The target is a DUF3263 domain-containing protein from Actinomycetes.

Target sequence: MSAQTATFRGMGTMGVLGVRDHMMLQLEDTWWKYARAKETVVRERFAMSPTRYYQAVNVLIDRPEALAAYPLLVRRLRRLRDERRRQRAAAR

Starting minibinder sequence: MDEETLRELYEILERLGGPPSPEQFRLLFRFQDIVYERLEAAGVPEARIRRIAIEVLRRIWRVAEALGAGDEEALERAKADLRRYVERLAREVA

Here is the predicted structure of the unmutated complex.
């Protein structure tokens, strides 16, 4: 109830992206090359396993607020997710 | 790191402030990208670059938290810590 009430008050401005959401999106944009550094900081700041973190990213990029704030990044991340899913389906 | 790189990093630090926004968070990660690029160009071993990346990202996170909280004093402390860290890198990796 409370989160939905807050969303209605903010309708038409920014979505409810917190610092953690912004950082998650930026981490996904910047550092496939140094995955171990990313994993260390993700554990420290998100308290998540890699599996849970990845699932949270997939949920986040489907939120309208994320697309509104990071249109090019979110579209790219959605495309990469869909490509991986197609490749996995094609690999038999 | 050379003097032009430090100047670019200082310019980013000066621009960090005000309400949190996608542009502010992008500047933080641009900072990290610049550090990485210069360390790679300088031939720093990958294991050391990885350790440095963790330290820079920890400090960037504190800046991000201060931006999100609107805590200007914490923001200036976090920026100063990040600045001191890269100045140390410039002397050690030069």
């Amino acid at each position: 109830m409370s989160a939905q009430t807050a969303t209605f008050r903010g309708m038409g401005t920014m979505g409810v992206l917190g610092v953690r959401d912004h950082m998650m999106l930026q981490l996904e944009d910047t550092w496939w090359k140094y995955a171990r550094a990313k994993e260390t900081v993700v554990r420290e700041r998100f308290a998540m396993s890699p599996t849970r973190y990845y699932q949270a990213v997939n949920v986040l990029i489907d939120r309208p607020e994320a697309l509104a704030a990071y249109p090019l990044l979110v579209r790219r991340l959605r495309r990469l997710r869909d490509e991986r899913r197609r490749q996995r389906a094609a690999a038999r | 790191m050379d003097e032009e790189t430090l100047r670019e990093l200082y310019e980013i630090l000066e621009r960090l402030g005000g309400p949190p926004s996608p542009e502010q968070f992008r500047l933080l990660f641009r900072f990290q990208d610049i550090v990485y690029e210069r360390l790679e160009a300088a031939g720093v071993p990958e294991a050391r670059i990885r350790r440095i990346a963790i330290e820079v990202l920890r400090r960037i996170w504190r800046v991000a938290e201060a931006l999100g909280a609107g805590d200007e004093e914490a923001l200036e402390r976090a920026k100063a810590d990040l600045r001191r860290y890269v100045e140390r890198l410039a002397r050690e990796v030069a």

All structures and binding effects described here come from computation, not from measurement.

What does p.Phe25Arg, in the binder's helix 2, do to the starting design?

Prediction: The modelled interaction gets much weaker. Binder Phe25 rests against target Val19, His22 and Met23, whereas the arginine variant cannot be placed reliably. This largely nonpolar patch probably suits an aromatic ring better than a charged side chain.

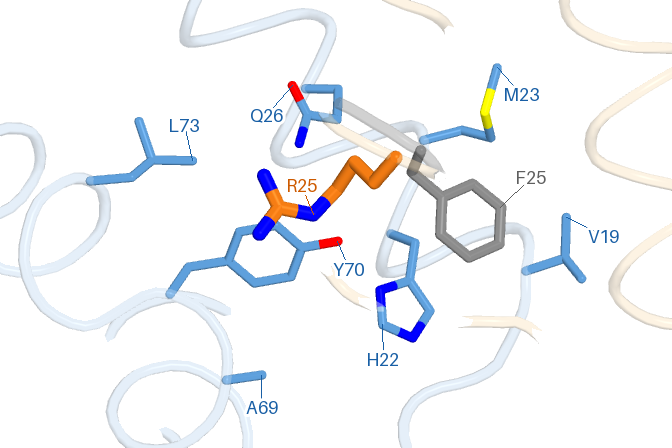
Binder p.Phe25Arg overlaid on the earlier pose, with the old side chain gray, the new one orange and target residues, including Val19, His22 and Met23, blue. These views use one predicted model apiece and draw its polar contacts as dashes; some don't hold up in repeat predictions, and the text doesn't count them.

How does p.Tyr36Trp in helix 2 fare with p.Ala53Glu, p.Ile60Arg and p.Glu65Gln in helix 3?

Prediction: The variant ranks far lower, with no dependable binding geometry. In the working design, binder Tyr36 meets target Tyr34, binder Ala53 and Ile60 graze target Ala37 and Met23 respectively, and binder Glu65 forms a salt bridge with target Arg45. Removing that charge pair or putting charges beside nonpolar residues could each contribute.

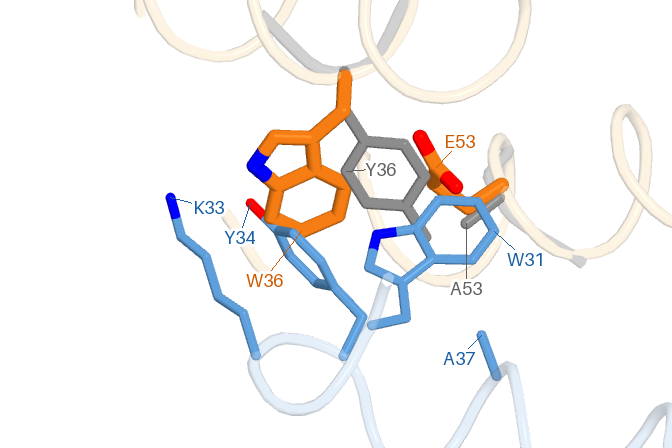
Binder p.Tyr36Trp and p.Ala53Glu overlaid on the earlier pose, near target Tyr34 and Ala37.

What follows from p.Phe25Gln and p.Gln32Asn in helix 2, plus p.Trp61Pro and p.Gly68Ala in helix 3?

Prediction: A large predicted loss, with the binder's placement uncertain. Binder Gln32 has no stable partner and Gly68 only brushes target Val19, but the variant removes the rings of both Phe25 and Trp61. The latter lies against target Met23, Leu27, Val41, Arg45 and Phe46, a surface proline is unlikely to cover. Proline may also distort the helix.

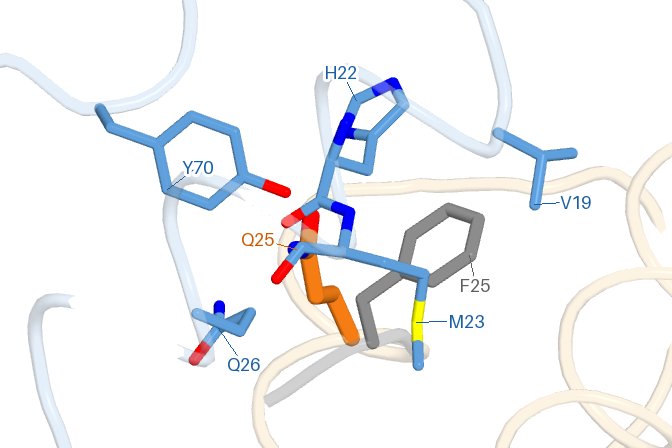
Binder p.Phe25Gln superimposed on the earlier pose, beside target Val19, His22 and Met23.

What if p.Phe25Thr is paired with p.Glu40Tyr, also in helix 2?

Prediction: The pair is predicted to be very harmful, and no trustworthy complex emerges. Binder Glu40 has no lasting contact in the working design, so suspicion falls on threonine, probably too small to replace the ring against target Val19, His22 and Met23.

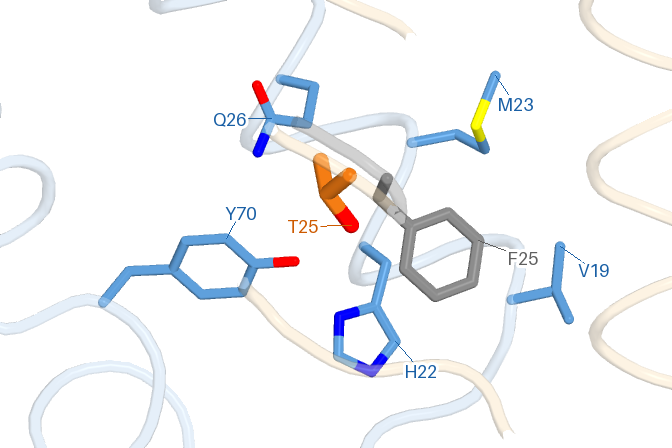
Binder p.Phe25Thr overlaid on the earlier pose, beside target Val19, His22 and Met23.

Where does a variant with p.Phe25Met and p.Ile60Leu rank?

Prediction: Far lower, without a reliable bound arrangement. Both replacements keep hydrophobic side chains at positions that face target Met23. Hydrophobicity alone may not substitute for the flat ring of binder Phe25, although the leucine could share responsibility.

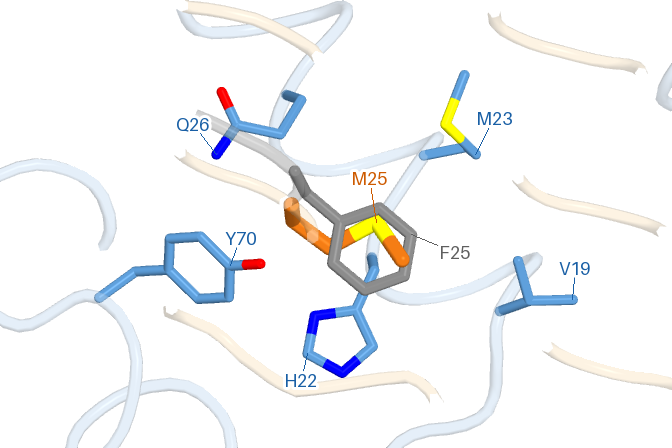
Binder p.Phe25Met with target Val19, His22 and Met23.

What is the effect of p.Arg50Glu in helix 3?

Prediction: The modelled interaction gets much stronger, and this variant becomes the working design. Binder Arg50 sits against target Arg36, bringing positive charges together. Glu50 keeps that contact, hydrogen bonds to the backbone of target Arg36 and also meets target Tyr34. The gain plausibly comes from exchanging repulsion for a complementary charge that can accept a hydrogen bond.

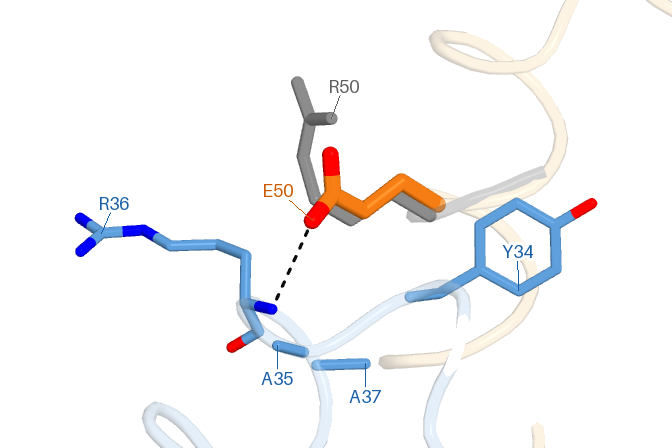
Binder p.Arg50Glu with target Tyr34, Ala35, Arg36 and Ala37.

How do p.Glu40Arg in helix 2 and p.Glu46Phe, p.Glu50Tyr and p.Ala64Val in helix 3 act together?

Prediction: They bring a large predicted loss and leave the binding geometry unresolved. In the new working design, binder Glu40 and Glu46 form salt bridges with target Lys33, Glu50 bonds to the target backbone, and Ala64 touches target Met23. Stripping the acidic groups from beside a positive region is a likely cause, though no replacement is tested separately.

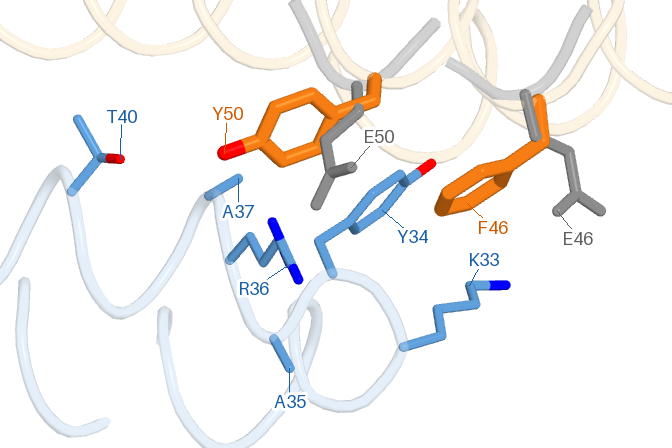
Binder p.Glu50Tyr and p.Glu46Phe near target Lys33, Tyr34 and Arg36.

What happens when p.Phe29Trp in helix 2 joins p.Glu46Met, p.Arg58Lys and p.Ala64Val in helix 3?

Prediction: This variant ranks much lower and has no convincing placement. In the working design, binder Phe29 nestles among target Met23, Gln26, Leu27, Thr30 and Trp32, where a larger ring may not fit. Methionine cannot keep the salt bridge to target Lys33, lysine may alter binder Arg58's bridge to target Glu44, and valine adds bulk beside target Met23.

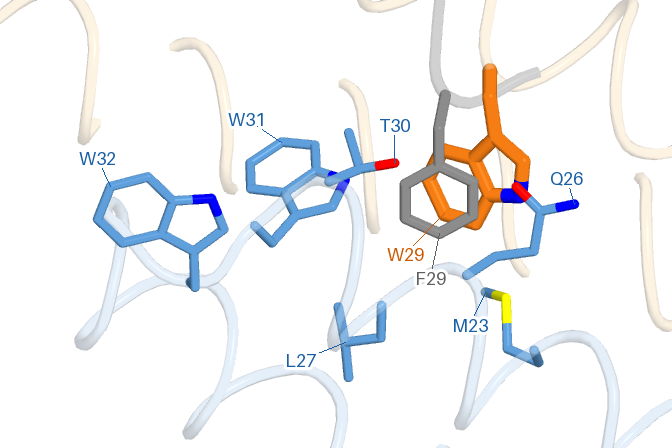
Binder p.Phe29Trp among target Met23, Gln26, Leu27, Thr30, Trp31 and Trp32.

What does p.Phe29Trp do alone?

Prediction: It is enough for a large predicted loss. Binder Trp29 retains target Met23 and Gln26 but loses Leu27, Thr30 and Trp32, suggesting that the bulkier ring cannot settle as phenylalanine does. Binder Tyr36 also parts from target Tyr34, and a new hydrogen bond between binder Glu50 and the backbone of target Ala37 does not compensate.

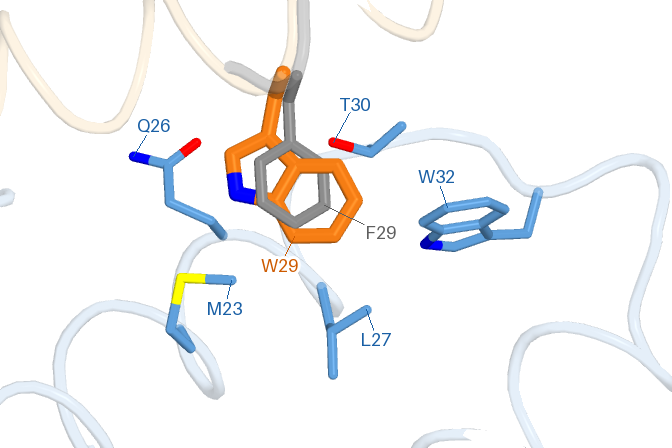
Binder p.Phe29Trp with target Met23, Gln26, Leu27, Thr30 and Trp32.

How does the helix 2 pair p.Phe29Gly and p.Tyr36His compare with the working design?

Prediction: The modelled interaction gets weaker. Binder Gly29 only skims target Gln26 and Thr30, while binder His36 preserves the contact with target Tyr34. Binder Asp33 gains target Thr30, and binder Phe25 loses target Gln26. The missing side chain at position 29 seems the likelier cause.

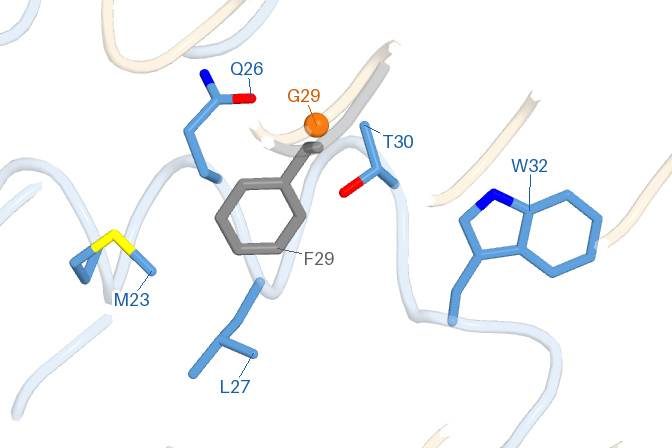
Binder p.Phe29Gly with target Met23, Gln26, Leu27 and Thr30.

What comes of p.Gly68Thr in helix 3?

Prediction: It is predicted to be harmful. Binder Gly68 hardly reaches target Val19, whereas threonine sits against it. The contacts do not explain the loss, but they show that added packing need not help.

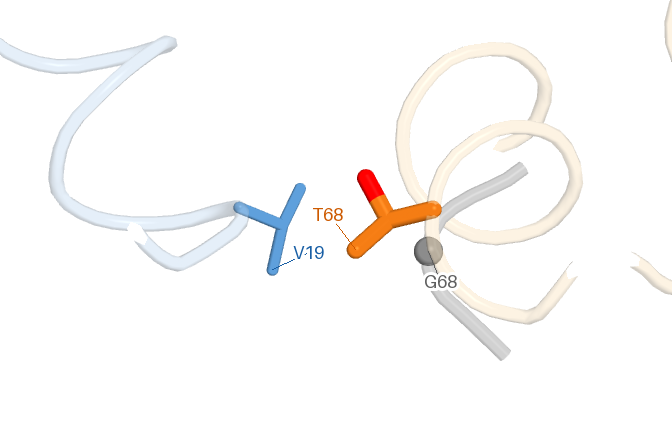
Binder p.Gly68Thr beside target Val19.

What about p.Arg26Lys together with p.Phe29Tyr, both in helix 2?

Prediction: The variant ranks far lower. Binder position 26 trades a glancing contact with target Gln26 for packing against target Tyr70. Binder Tyr29 keeps target Met23, Gln26 and Leu27 but loses Thr30 and Trp32. Binder Pro22 also leaves target Ala69 and Tyr70, and binder Phe25 leaves target Gln26. The added hydroxyl may shift the helix, though the lysine could also be responsible.

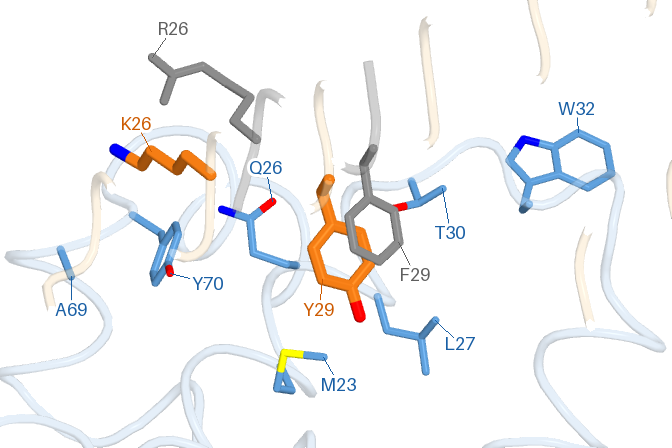
Binder p.Phe29Tyr and p.Arg26Lys near target Met23, Gln26, Leu27 and Tyr70.

How does the working design respond to p.Glu40Ile?

Prediction: Its rank is essentially unchanged. Binder Glu40's salt bridge to target Lys33 and hydrogen bond to target Tyr34 disappear, and isoleucine finds no steady partner. Binder Asp33 takes over both interactions, and binder Gln32 reaches target Tyr34. This may offset the losses, which include binder Glu50's bond to the backbone of target Arg36. The replacement is not kept.

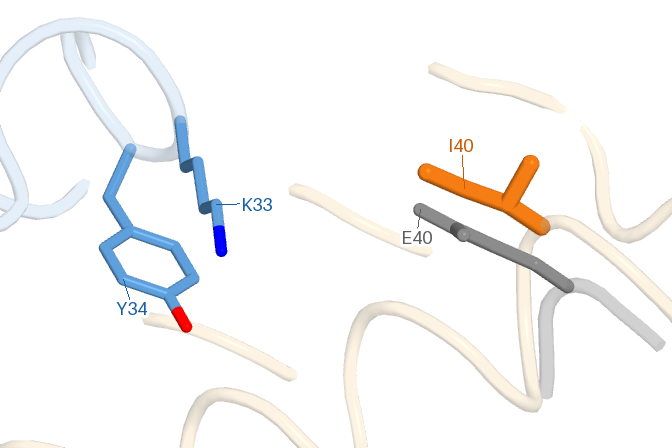
Binder p.Glu40Ile with target Lys33 and Tyr34.

And how does it respond to p.Glu40Tyr?

Prediction: The replacement is predicted to be harmless, but offers no gain and is not carried forward. Binder Tyr40 makes no lasting contact, and binder Asp33 again engages target Lys33 and Tyr34. Binder Glu40 thus appears dispensable, which also points to p.Phe25Thr as the problem in the earlier pairing.

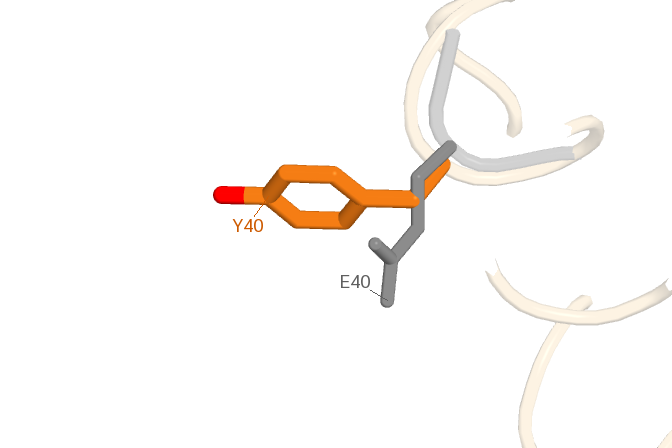
Binder p.Glu40Tyr, with the old binder overlaid on the new pose and no target residue near enough to draw.

What results from p.Gln32Leu in helix 2 with p.Leu57Val in helix 3?

Prediction: The modelled interaction stays about level, and the working design is unchanged. Both binder positions exchange target Trp32 for Trp31, with binder Leu32 also reaching target Tyr34 and binder Val57 retaining target Val41. The new nonpolar packing may balance the contacts that binder Glu40 and Ile49 lose with the target's Lys33–Tyr34 loop.

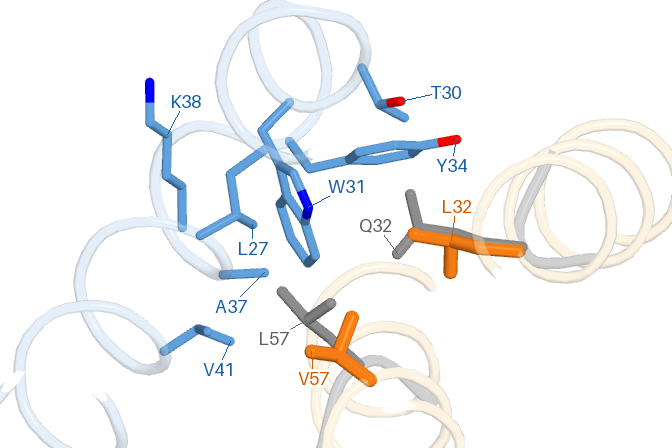
Binder p.Leu57Val and p.Gln32Leu near target Trp31, Tyr34 and Val41.

What happens with p.Phe29His, p.Asp33Arg and p.Tyr36His in helix 2, plus p.Leu57Gln in helix 3?

Prediction: There is a predicted gain, and all four replacements enter the working design. Binder His29 leaves most of phenylalanine's partners, lying against target Gln26, Asp29 and Tyr70 and hydrogen bonding to that aspartate. Binder Arg33 lightly touches target Asp29 and Thr30, where Asp33 has no steady contact. Binder His36 keeps target Tyr34, adds Thr30 and Trp31, and hydrogen bonds to Tyr34 and the Thr30 backbone. Binder Gln57 retains target Val41 and exchanges Trp32 for Leu27 and Trp31.

Elsewhere, binder Phe25 and Gln32 gain hydrogen bonds to target Gln26, while binder Pro22 loses its packing. Helix 2 appears to settle into a more polar arrangement, but no single replacement can take the credit.

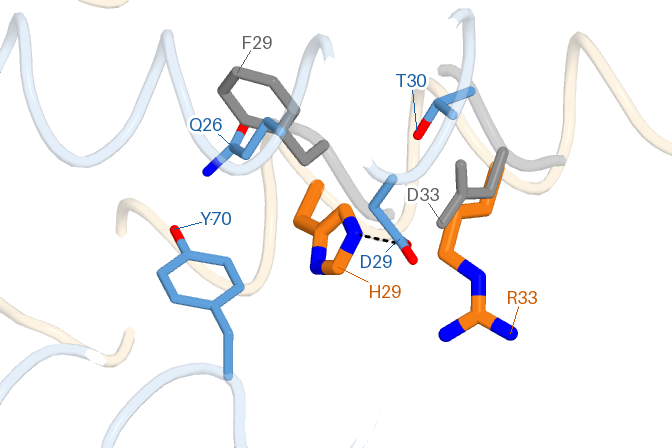
Binder p.Phe29His and p.Asp33Arg near target Gln26, Asp29, Thr30 and Tyr70, with the old binder overlaid on the new pose.

What do p.Glu46Lys and p.Gly68Arg, both in helix 3, do together?

Prediction: The pair is predicted to be helpful and is carried forward. Binder Glu46 by now only grazes target Lys33 and Tyr34, so there is no salt bridge to sacrifice. Binder Lys46 rests against target Tyr34, and binder Arg68 makes fuller contact with target Val19 than glycine does, perhaps both through their long hydrocarbon stems. Binder Arg62 no longer sits close to the like charge of target Arg45, while binder Ala64 loses target Met23. Since threonine at position 68 also reaches target Val19 yet ranks lower, that contact alone is an unlikely explanation.

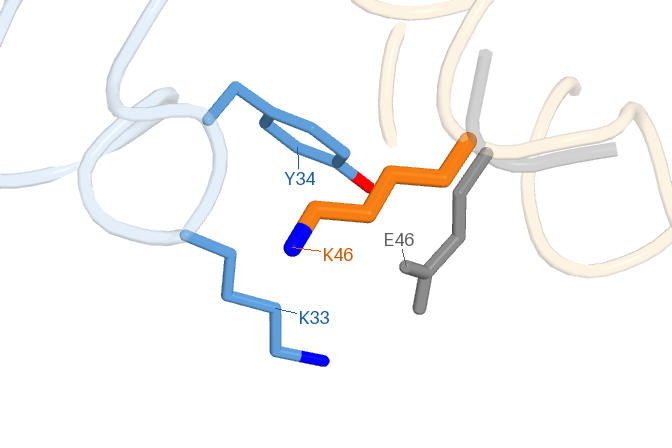
Binder p.Glu46Lys with target Lys33 and Tyr34.

Which design ranks highest overall?

It combines p.Phe29His, p.Asp33Arg, p.Tyr36His, p.Glu46Lys, p.Arg50Glu, p.Leu57Gln and p.Gly68Arg. It ranks far above the starting design, and its interface is predicted with confidence.

Final sequence: MDEETLRELYEILERLGGPPSPEQFRLLHRFQRIVHERLEAAGVPKARIERIAIEVQRRIWRVAEALRAGDEEALERAKADLRRYVERLAREVA

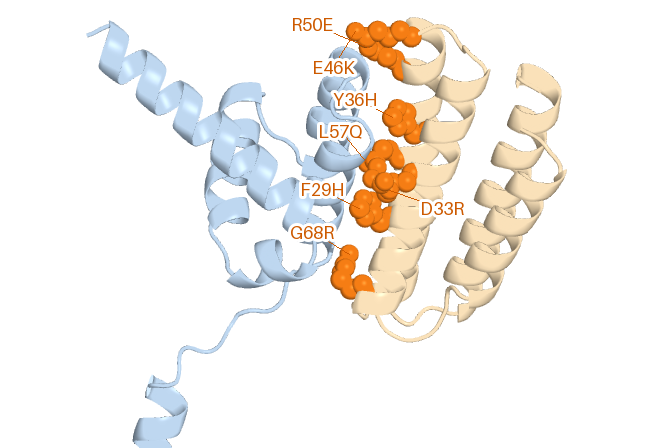
The whole final complex, with the target pale blue, the binder pale orange and side chains that differ from the start as orange spheres.

What does this target want from a binder?

The predictions most clearly favor glutamate over arginine at binder position 50, where it finally hydrogen bonds to the backbone of target Arg36 and Ala37. They also favor keeping binder Phe25 against target Val19 and His22, since every variant that replaces it ranks far lower. Binder Trp61 supplies broad packing around target Met23 and Phe46, and binder Arg58 pairs with target Glu44, although neither is tested alone.

Between the target's Gln26 and Tyr34, the predictions favor a polar set taken together: binder His29 and Arg33 form a hydrogen bond and a salt bridge, respectively, with target Asp29, binder His36 bonds to target Tyr34, and binder Gln57 lies against target Trp31. Long, positive side chains at binder positions 46 and 68 are favored as a pair, while position 40 tolerates isoleucine or tyrosine in the design where they are tried.

The predictions argue against a positive charge facing target Arg36, removal of the binder's Phe25 ring, threonine at position 68, and tryptophan or probably tyrosine at position 29.